The site on this target, a nuclear transport factor 2 family protein from Lactococcus, posed a mixed chemical problem. A binder had to cover nonpolar side chains on strands and a proline-containing loop while accommodating acidic residues, a histidine and exposed backbone.

Target sequence: MKLPKHIEQLLAAQANFDSKAYAANFAETAVVTDEGETYRGPAEIETWNRMTNANYHTVYKPVNFDEEKNVLTVEVSGTFPGSPIVLHQHYIFDAAGKIIKWEVL

The starting design was a 68-residue helical minibinder: SPEFSESELKVMIILMKKLVKYIVELGDPDTAYKQIARLYNLISSPEQKKEFKKAMFKQFAEVLKEKQ

Backbone model:
């Protein structure tokens, strides 16, 4: 499976629970939407990821990437009830290839 | 323990809401529906099953209304 550079790096950072490295894949103007909340810019995104890691110890296993829609199908596992579960992450990239939008469909 | 804590049930409902949105907007309904059914079947408390089901129908109504 061939993945965009910053998705590959995001998944590698998440596998190490490295929230600073995770956030570095996002552009300055990036927006993450999760659970009805919005996190703007790498500093807020890093904090959000750190809290999510602490709460759920989330691990992503990539299943499929739709290159036309920029949707990563991912098996998400962690300490939450119902783990593992398959979710769909939608990405938007800037011209440099950094992530400017991340959301679960 | 067969009962989930309030916070555990809230997470299960959040996951179900994401799956409902995927069914209505973009997805393969069979795969997402099976995952919702699996989450529902993990709940043994009748009261928690009722809460989960109520949230599910409310989410379907909300997402379908947004599509209009």
């Amino acid at each position: 499976m061939k993945l965009p550079k910053h998705i590959e790096q995001l998944l590698a950072a998440q596998a190490n629970f490295d929230s600073k490295a995770y956030a570095a894949n996002f552009a300055e103007t990036a927006v993450v939407t999760d659970e009805g909340e919005t996190y703007r810019g790498p500093a807020e995104i890093e904090t959000w990821n750190r809290m999510t890691n602490a709460n759920y110890h989330t691990v992503y296993k990539p299943v499929n990437f739709d290159e036309e829609k920029n949707v990563l199908t991912v098996e998400v596992s962690g300490t939450f009830p119902g783990s593992p579960i398959v979710l769909h992450q939608h990405y938007i990239f800037d011209a440099a290839g950094k992530i400017i939008k991340w959301e679960v469909l | 323990s067969p009962e989930f804590s309030e916070s555990e049930l809230k997470v299960m409902i959040i996951l179900m809401k994401k799956l409902v949105k995927y069914i209505v907007e973009l997805g393969d309904p069979d795969t997402a529906y099976k995952q919702i059914a699996r989450l529902y079947n993990l709940i043994s408390s009748p009261e928690q099953k009722k809460e989960f089901k109520k949230a599910m129908f409310k989410q379907f109504a909300e997402v379908l209304k947004e599509k209009q």

All structures and binding changes described here were computed, not measured. Each mutant was made from the running best and compared with it.

## Mutant 1: Arg38 and Leu39

In binder helix 2, arginine 38 was changed to lysine and leucine 39 to glutamate. Arg38 had hydrogen-bonded to the backbone of target Gly82 and Pro84, and Leu39 had touched target Gly82 and Ile85. The pair was predicted to weaken binding greatly. No reliable binding mode emerged, perhaps because lysine bridged the backbone less well or glutamate brought charge onto a nonpolar patch.

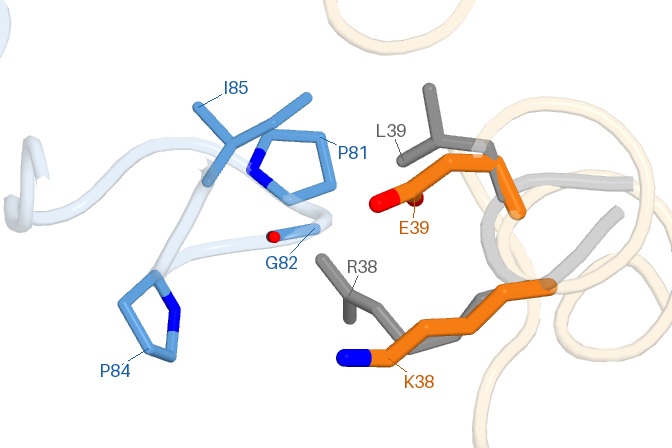
Arginine 38 to lysine and leucine 39 to glutamate, overlaid on the earlier pose near target Gly82, Pro84 and Ile85, with old side chains gray, new ones orange and target residues blue. In every panel, a dashed line is a polar contact in that particular model; the text follows the consensus of the predictions, so the two can differ.

## Mutant 2: Glu25

Glutamate 25, in binder helix 1 and without consistent target contact, was changed to phenylalanine. Checked in silico, this looked like an upgrade, and it became the running best. Phe25 also lacked steady contact, but binder Lys21 gained target Leu105 while binder Leu39 lost target Gly82. Any benefit was probably indirect.

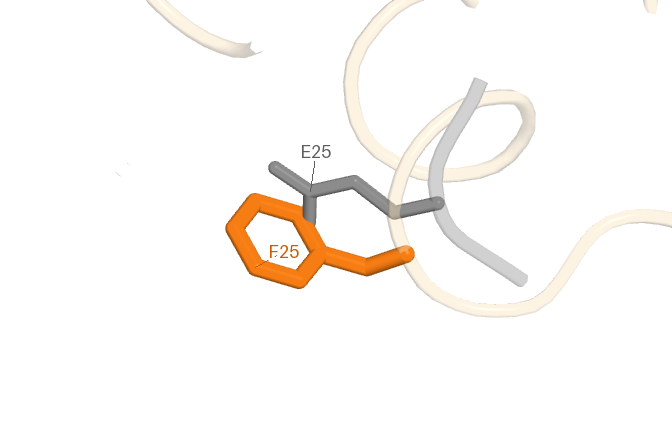
Glutamate 25 to phenylalanine, with no target residue near enough to draw.

## Mutant 3: Leu15 and Lys18

Leucine 15 to tyrosine was combined with lysine 18 to leucine in helix 1. Leu15 had rested on target Phe80 and Ile85; Lys18 had formed a salt bridge with target Asp34 and lain against Leu87 and Val104. Predicted affinity dropped sharply. The binder could not be placed confidently, possibly reflecting crowding by tyrosine or loss of the charge pair.

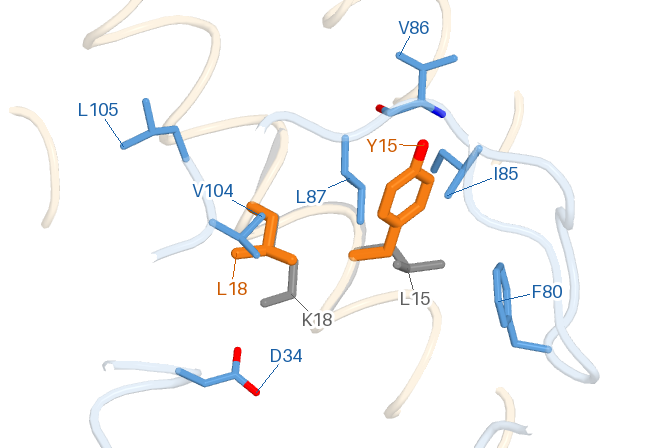
Leucine 15 to tyrosine and lysine 18 to leucine, overlaid on the earlier pose near target Asp34, Phe80, Ile85 and Leu87.

## Mutant 4: Leu39

Binder leucine 39, which now touched only target Ile85, was changed to phenylalanine. With the ring in place, predicted binding fell steeply. Phe39 reached target Gly82 as well as Ile85, but binder Lys21 lost target Leu105. The extra bulk may have disturbed how the helices sat.

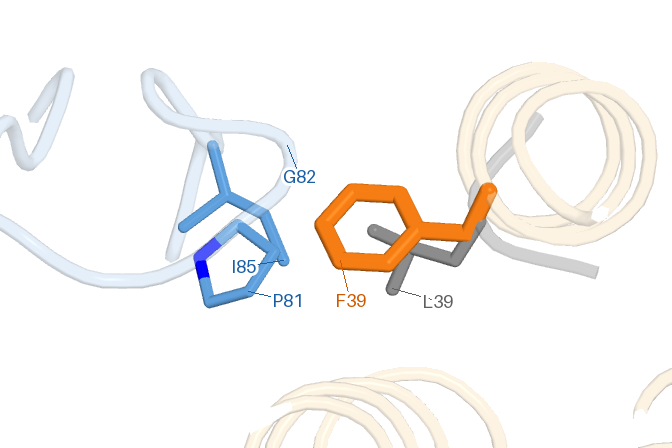
Leucine 39 to phenylalanine beside target Pro81, Gly82 and Ile85.

## Mutant 5: Tyr22

In helix 1, tyrosine 22, which lay against target His88 and Leu105, was changed to leucine. The prediction was for much weaker binding. No dependable pose remained, suggesting that a shorter, branched side chain could not replace the phenol ring.

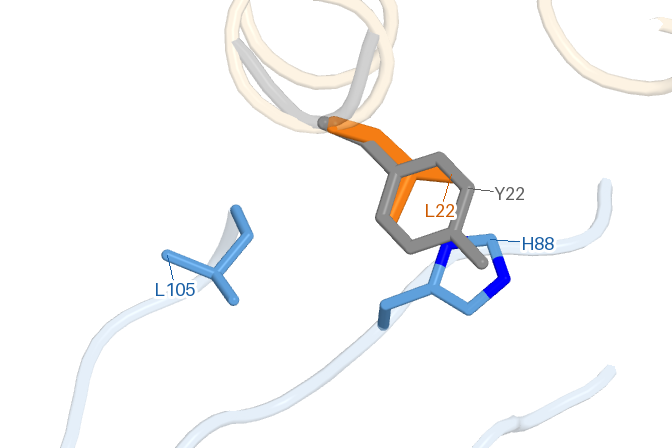
Tyrosine 22 to leucine, overlaid on the earlier pose near target His88 and Leu105.

## Mutant 6: Ile14 and Gln35

Isoleucine 14 to lysine in helix 1 accompanied glutamine 35 to tryptophan in helix 2. Ile14 had touched target Glu35, while binder Gln35 had packed against target Val86 and hydrogen-bonded to its backbone. In silico, this looked like a major downgrade. The docking became uncertain; losing the amide's hydrogen bond was one plausible cause, although neither substitution was tested alone.

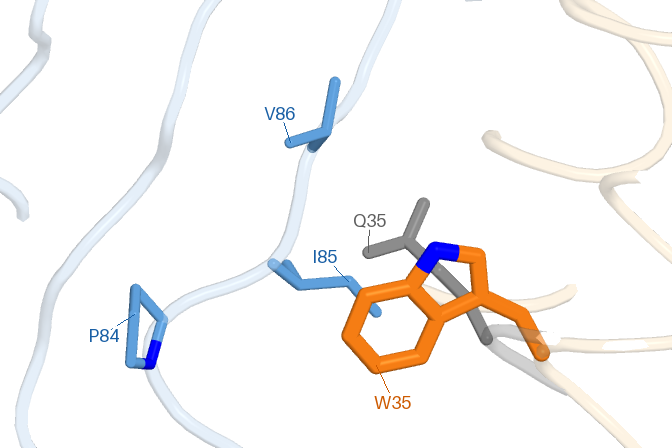
Glutamine 35 to tryptophan, overlaid on the earlier pose near target Pro84, Ile85 and Val86.

## Mutant 7: Glu8 and Leu42

Glutamate 8 to arginine in helix 1 was paired with leucine 42 to phenylalanine in helix 2. Glu8 had contacted target Pro81, and Leu42 had only grazed target Gly82. Predicted affinity went far down. The complex was poorly defined, perhaps because larger side chains crowded the target loop.

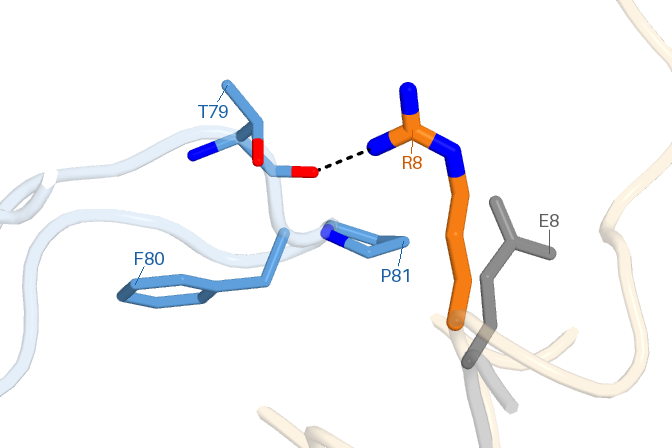
Glutamate 8 to arginine beside target Thr79, Phe80 and Pro81.

## Mutant 8: Val11

In helix 1, valine 11, which sat against target Tyr56 and Phe80, was changed to isoleucine. With isoleucine in place, modelled binding stayed about level, and valine was retained. Ile11 kept both contacts and added target Pro81, so the patch apparently tolerated another carbon without rewarding it.

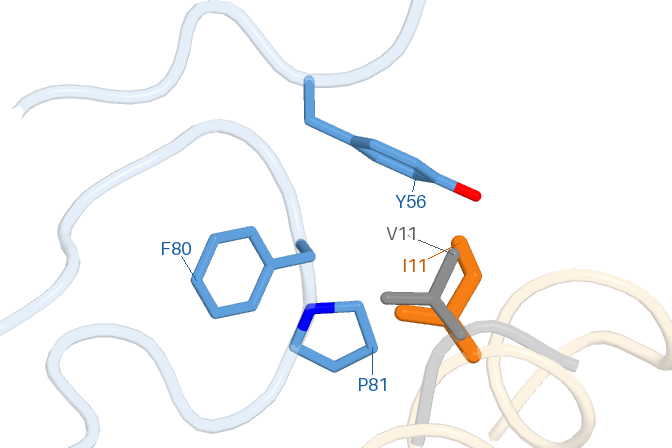
Valine 11 to isoleucine beside target Tyr56, Phe80 and Pro81.

## Mutant 9: Val11 and Lys18

Valine 11 to alanine and lysine 18 to isoleucine altered the binder's partners for target Tyr56 and Phe80 and for target Asp34, respectively. The pair was computed to weaken binding severely. No convincing arrangement was found. Alanine probably covered too little aromatic surface, and isoleucine could not form the salt bridge, but the effects were not separable.

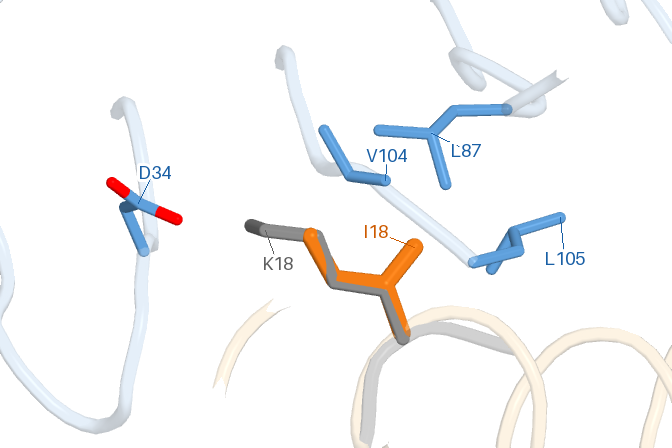
Lysine 18 to isoleucine, overlaid on the earlier pose near target Asp34, Leu87 and Val104.

## Mutant 10: Lys18 and Lys21

Lysine 18, paired with target Asp34, was changed to glutamate, and lysine 21, touching target Leu105, to proline. Checked computationally, the mutant looked far worse. Its placement was unresolved. Glutamate may have repelled Asp34, and proline may have distorted helix 1.

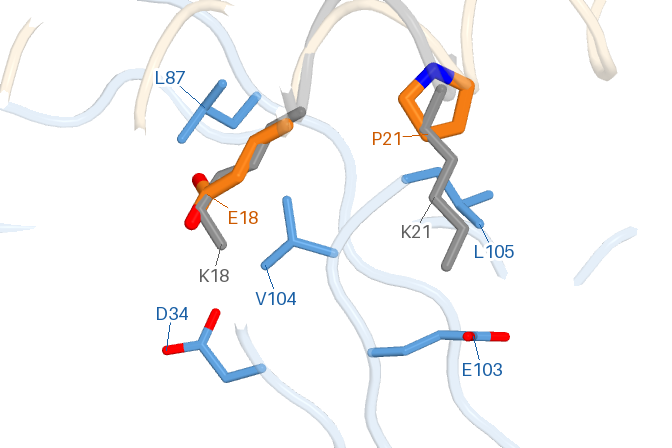
Lysine 18 to glutamate and lysine 21 to proline, overlaid on the earlier pose near target Asp34, Val104 and Leu105.

## Mutant 11: Phe4 and Met12

Phenylalanine 4 to tyrosine, in the binder's opening loop, was combined with methionine 12 to leucine in helix 1. Both original residues had touched target Pro81. Predicted affinity went up, and this became the running best. Both replacements kept that contact, while binder Val11 gained target Pro81 and binder Leu39 regained target Gly82. The pair may have fitted the target loop more snugly, though neither could be credited alone.

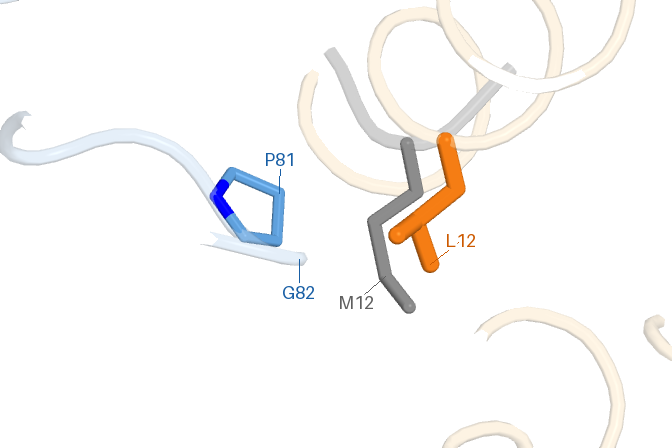
Methionine 12 to leucine beside target Pro81 and Gly82.

## Mutant 12: Lys21 and Leu26

Lysine 21 was changed to glutamine and leucine 26, in the loop between helices, to methionine. Both had touched target Leu105; by now Lys21 also formed a salt bridge with target Glu103, and Leu26 reached target Val71. With both substitutions in place, predicted binding fell sharply. No trustworthy pose resulted, possibly owing to the lost charge or altered loop packing.

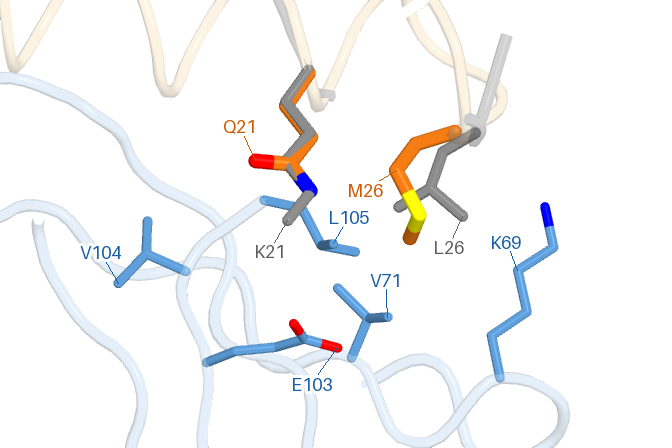
Lysine 21 to glutamine and leucine 26 to methionine, overlaid on the earlier pose near target Val71, Glu103 and Leu105.

## Mutant 13: Ile14 and Gln35

Isoleucine 14 to alanine and glutamine 35 to valine shortened the binder side chains that met target Glu35 and Val86, respectively. Binding was expected to be much weaker, and the binding mode was indeterminate. As in mutant 6, either reduced packing at position 14 or the missing amide could have been responsible.

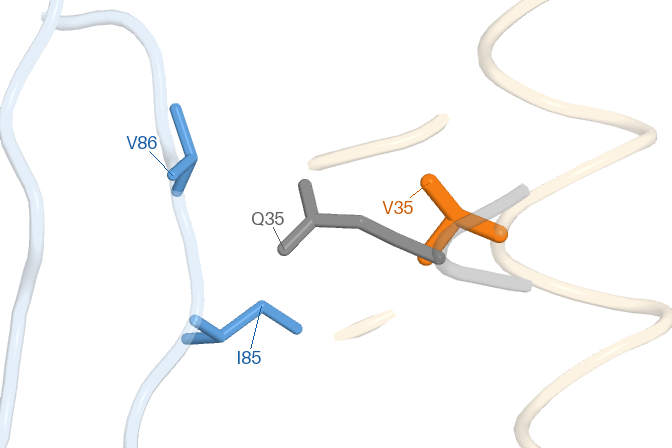
Glutamine 35 to valine, overlaid on the earlier pose near target Ile85 and Val86.

## Mutant 14: Tyr22

Tyrosine 22 to phenylalanine removed the hydroxyl from the ring contacting target His88 and Leu105. In silico, this looked like a large downgrade. Phe22 kept His88 but lost Leu105, and binder Leu26 lost target Val71. Together with mutant 5, this suggested that the hydroxyl mattered, perhaps by positioning the ring.

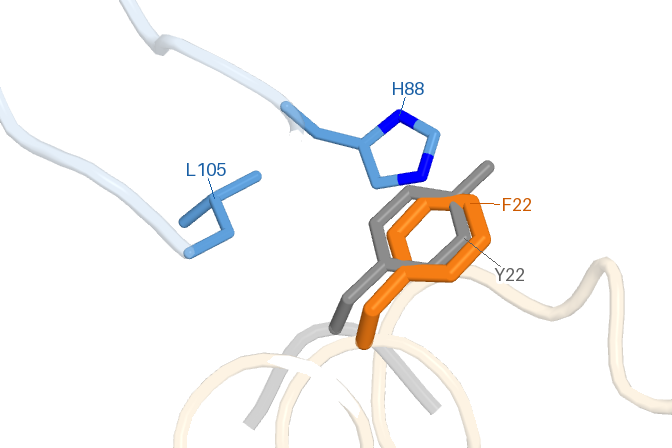
Tyrosine 22 to phenylalanine beside target His88 and Leu105.

## Mutant 15: Leu15 and Leu39

Leucine 15 was changed to glycine and leucine 39 to tyrosine. The leucines had shared target Ile85 and touched target Phe80 and Gly82, respectively. Predicted affinity declined greatly, leaving no well-defined complex. Glycine probably removed packing and loosened the helix, while tyrosine, like phenylalanine earlier, may have been too bulky.

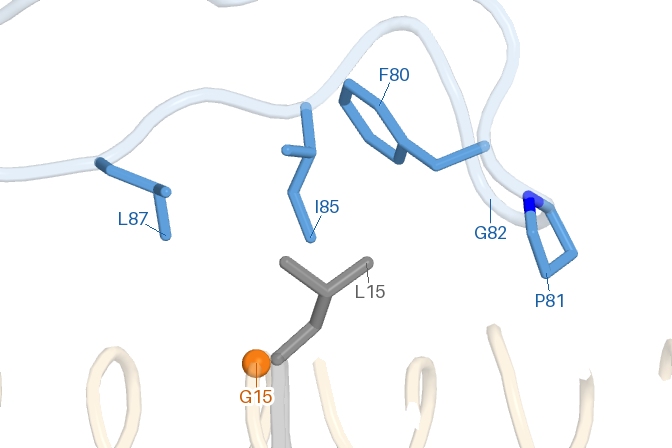
Leucine 15 to glycine, overlaid on the earlier pose near target Phe80, Ile85 and Leu87.

## Mutant 16: Leu26 and Thr31

Leucine 26 to glycine was combined with threonine 31 to glutamate in helix 2. Leu26 had touched target Val71 and Leu105; Thr31 had no persistent target partner. With the pair in place, predicted binding rose, giving a new running best. Gly26 gave up those contacts, but Glu31 hydrogen-bonded to target His88. That bond may have outweighed the lost packing, and glycine may also have eased the turn.

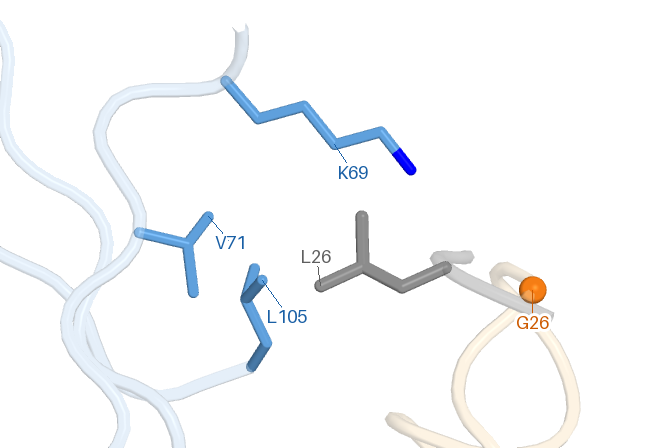
Leucine 26 to glycine beside target Lys69, Val71 and Leu105.

## Mutant 17: Glu31

Binder glutamate 31, hydrogen-bonded to target His88, was changed to asparagine. This was predicted to weaken binding greatly. Asn31, like the original threonine, made no lasting contact, suggesting that glutamate's reach, and perhaps its charge, was needed to engage the histidine.

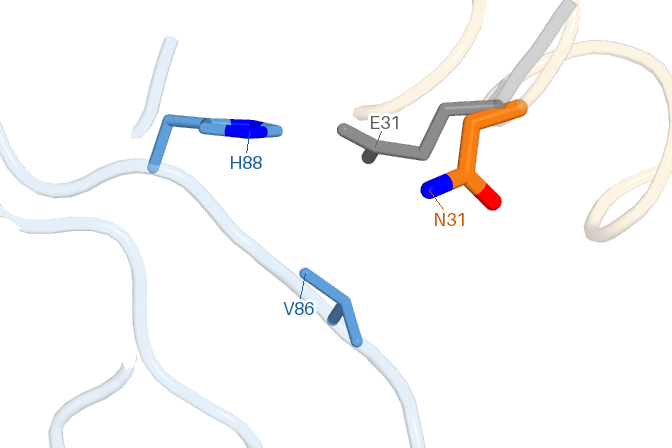
Glutamate 31 to asparagine beside target Val86 and His88.

## Mutant 18: Lys21

Binder lysine 21, resting against target Leu105, was changed to arginine. Checked in silico, this made little difference, and lysine was kept. Arg21 made the same contact, so either long, positive side chain appeared adequate.

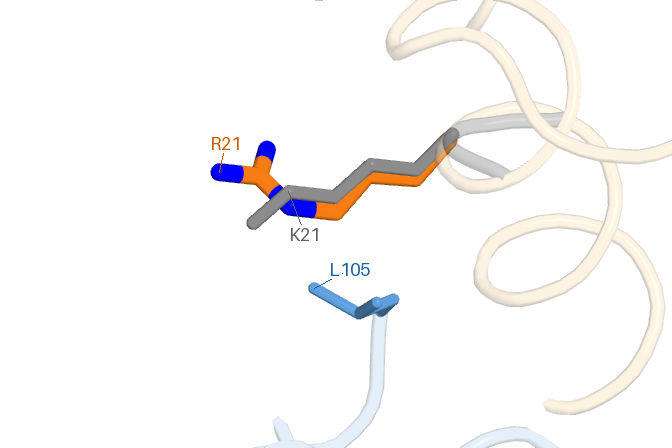
Lysine 21 to arginine beside target Leu105.

## The best design and what the predictions favored

Mutant 16 was the overall best, with a confidently modelled interface and far better predicted binding than the start. It carried phenylalanine 4 to tyrosine, methionine 12 to leucine, glutamate 25 to phenylalanine, leucine 26 to glycine and threonine 31 to glutamate.

Final sequence: SPEYSESELKVLIILMKKLVKYIVFGGDPDEAYKQIARLYNLISSPEQKKEFKKAMFKQFAEVLKEKQ

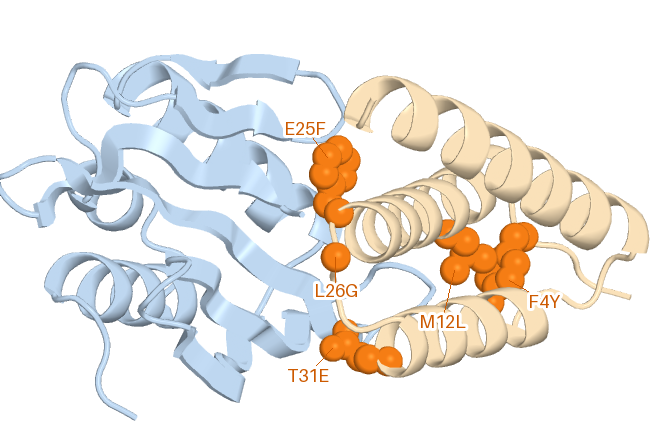
The final complex, with the target pale blue, the binder pale orange and side chains that differ from the start as orange spheres.

The predictions favored medium-sized aliphatic side chains over the target's nonpolar patch: valine or isoleucine at binder position 11 against target Tyr56 and Phe80, and binder Leu15 and Leu39 around target Ile85. Binder Tyr4, Glu8 and Leu12 surrounded target Pro81.

The favored polar partners were binder Lys18 for target Asp34, binder Gln35 and Arg38 for exposed target backbone, and binder Tyr22 and Glu31, both hydrogen-bonded to target His88 in the final model. A long, positive side chain suited binder position 21.

Single substitutions argued against phenylalanine at binder position 39, removing the Tyr22 hydroxyl, and replacing Glu31 with a shorter, neutral residue. Paired substitutions argued, less specifically, against losing the positive charges at 18 and 21, replacing Ile14, Leu15, Gln35 or Arg38, and adding bulk beside the target's Pro81 loop.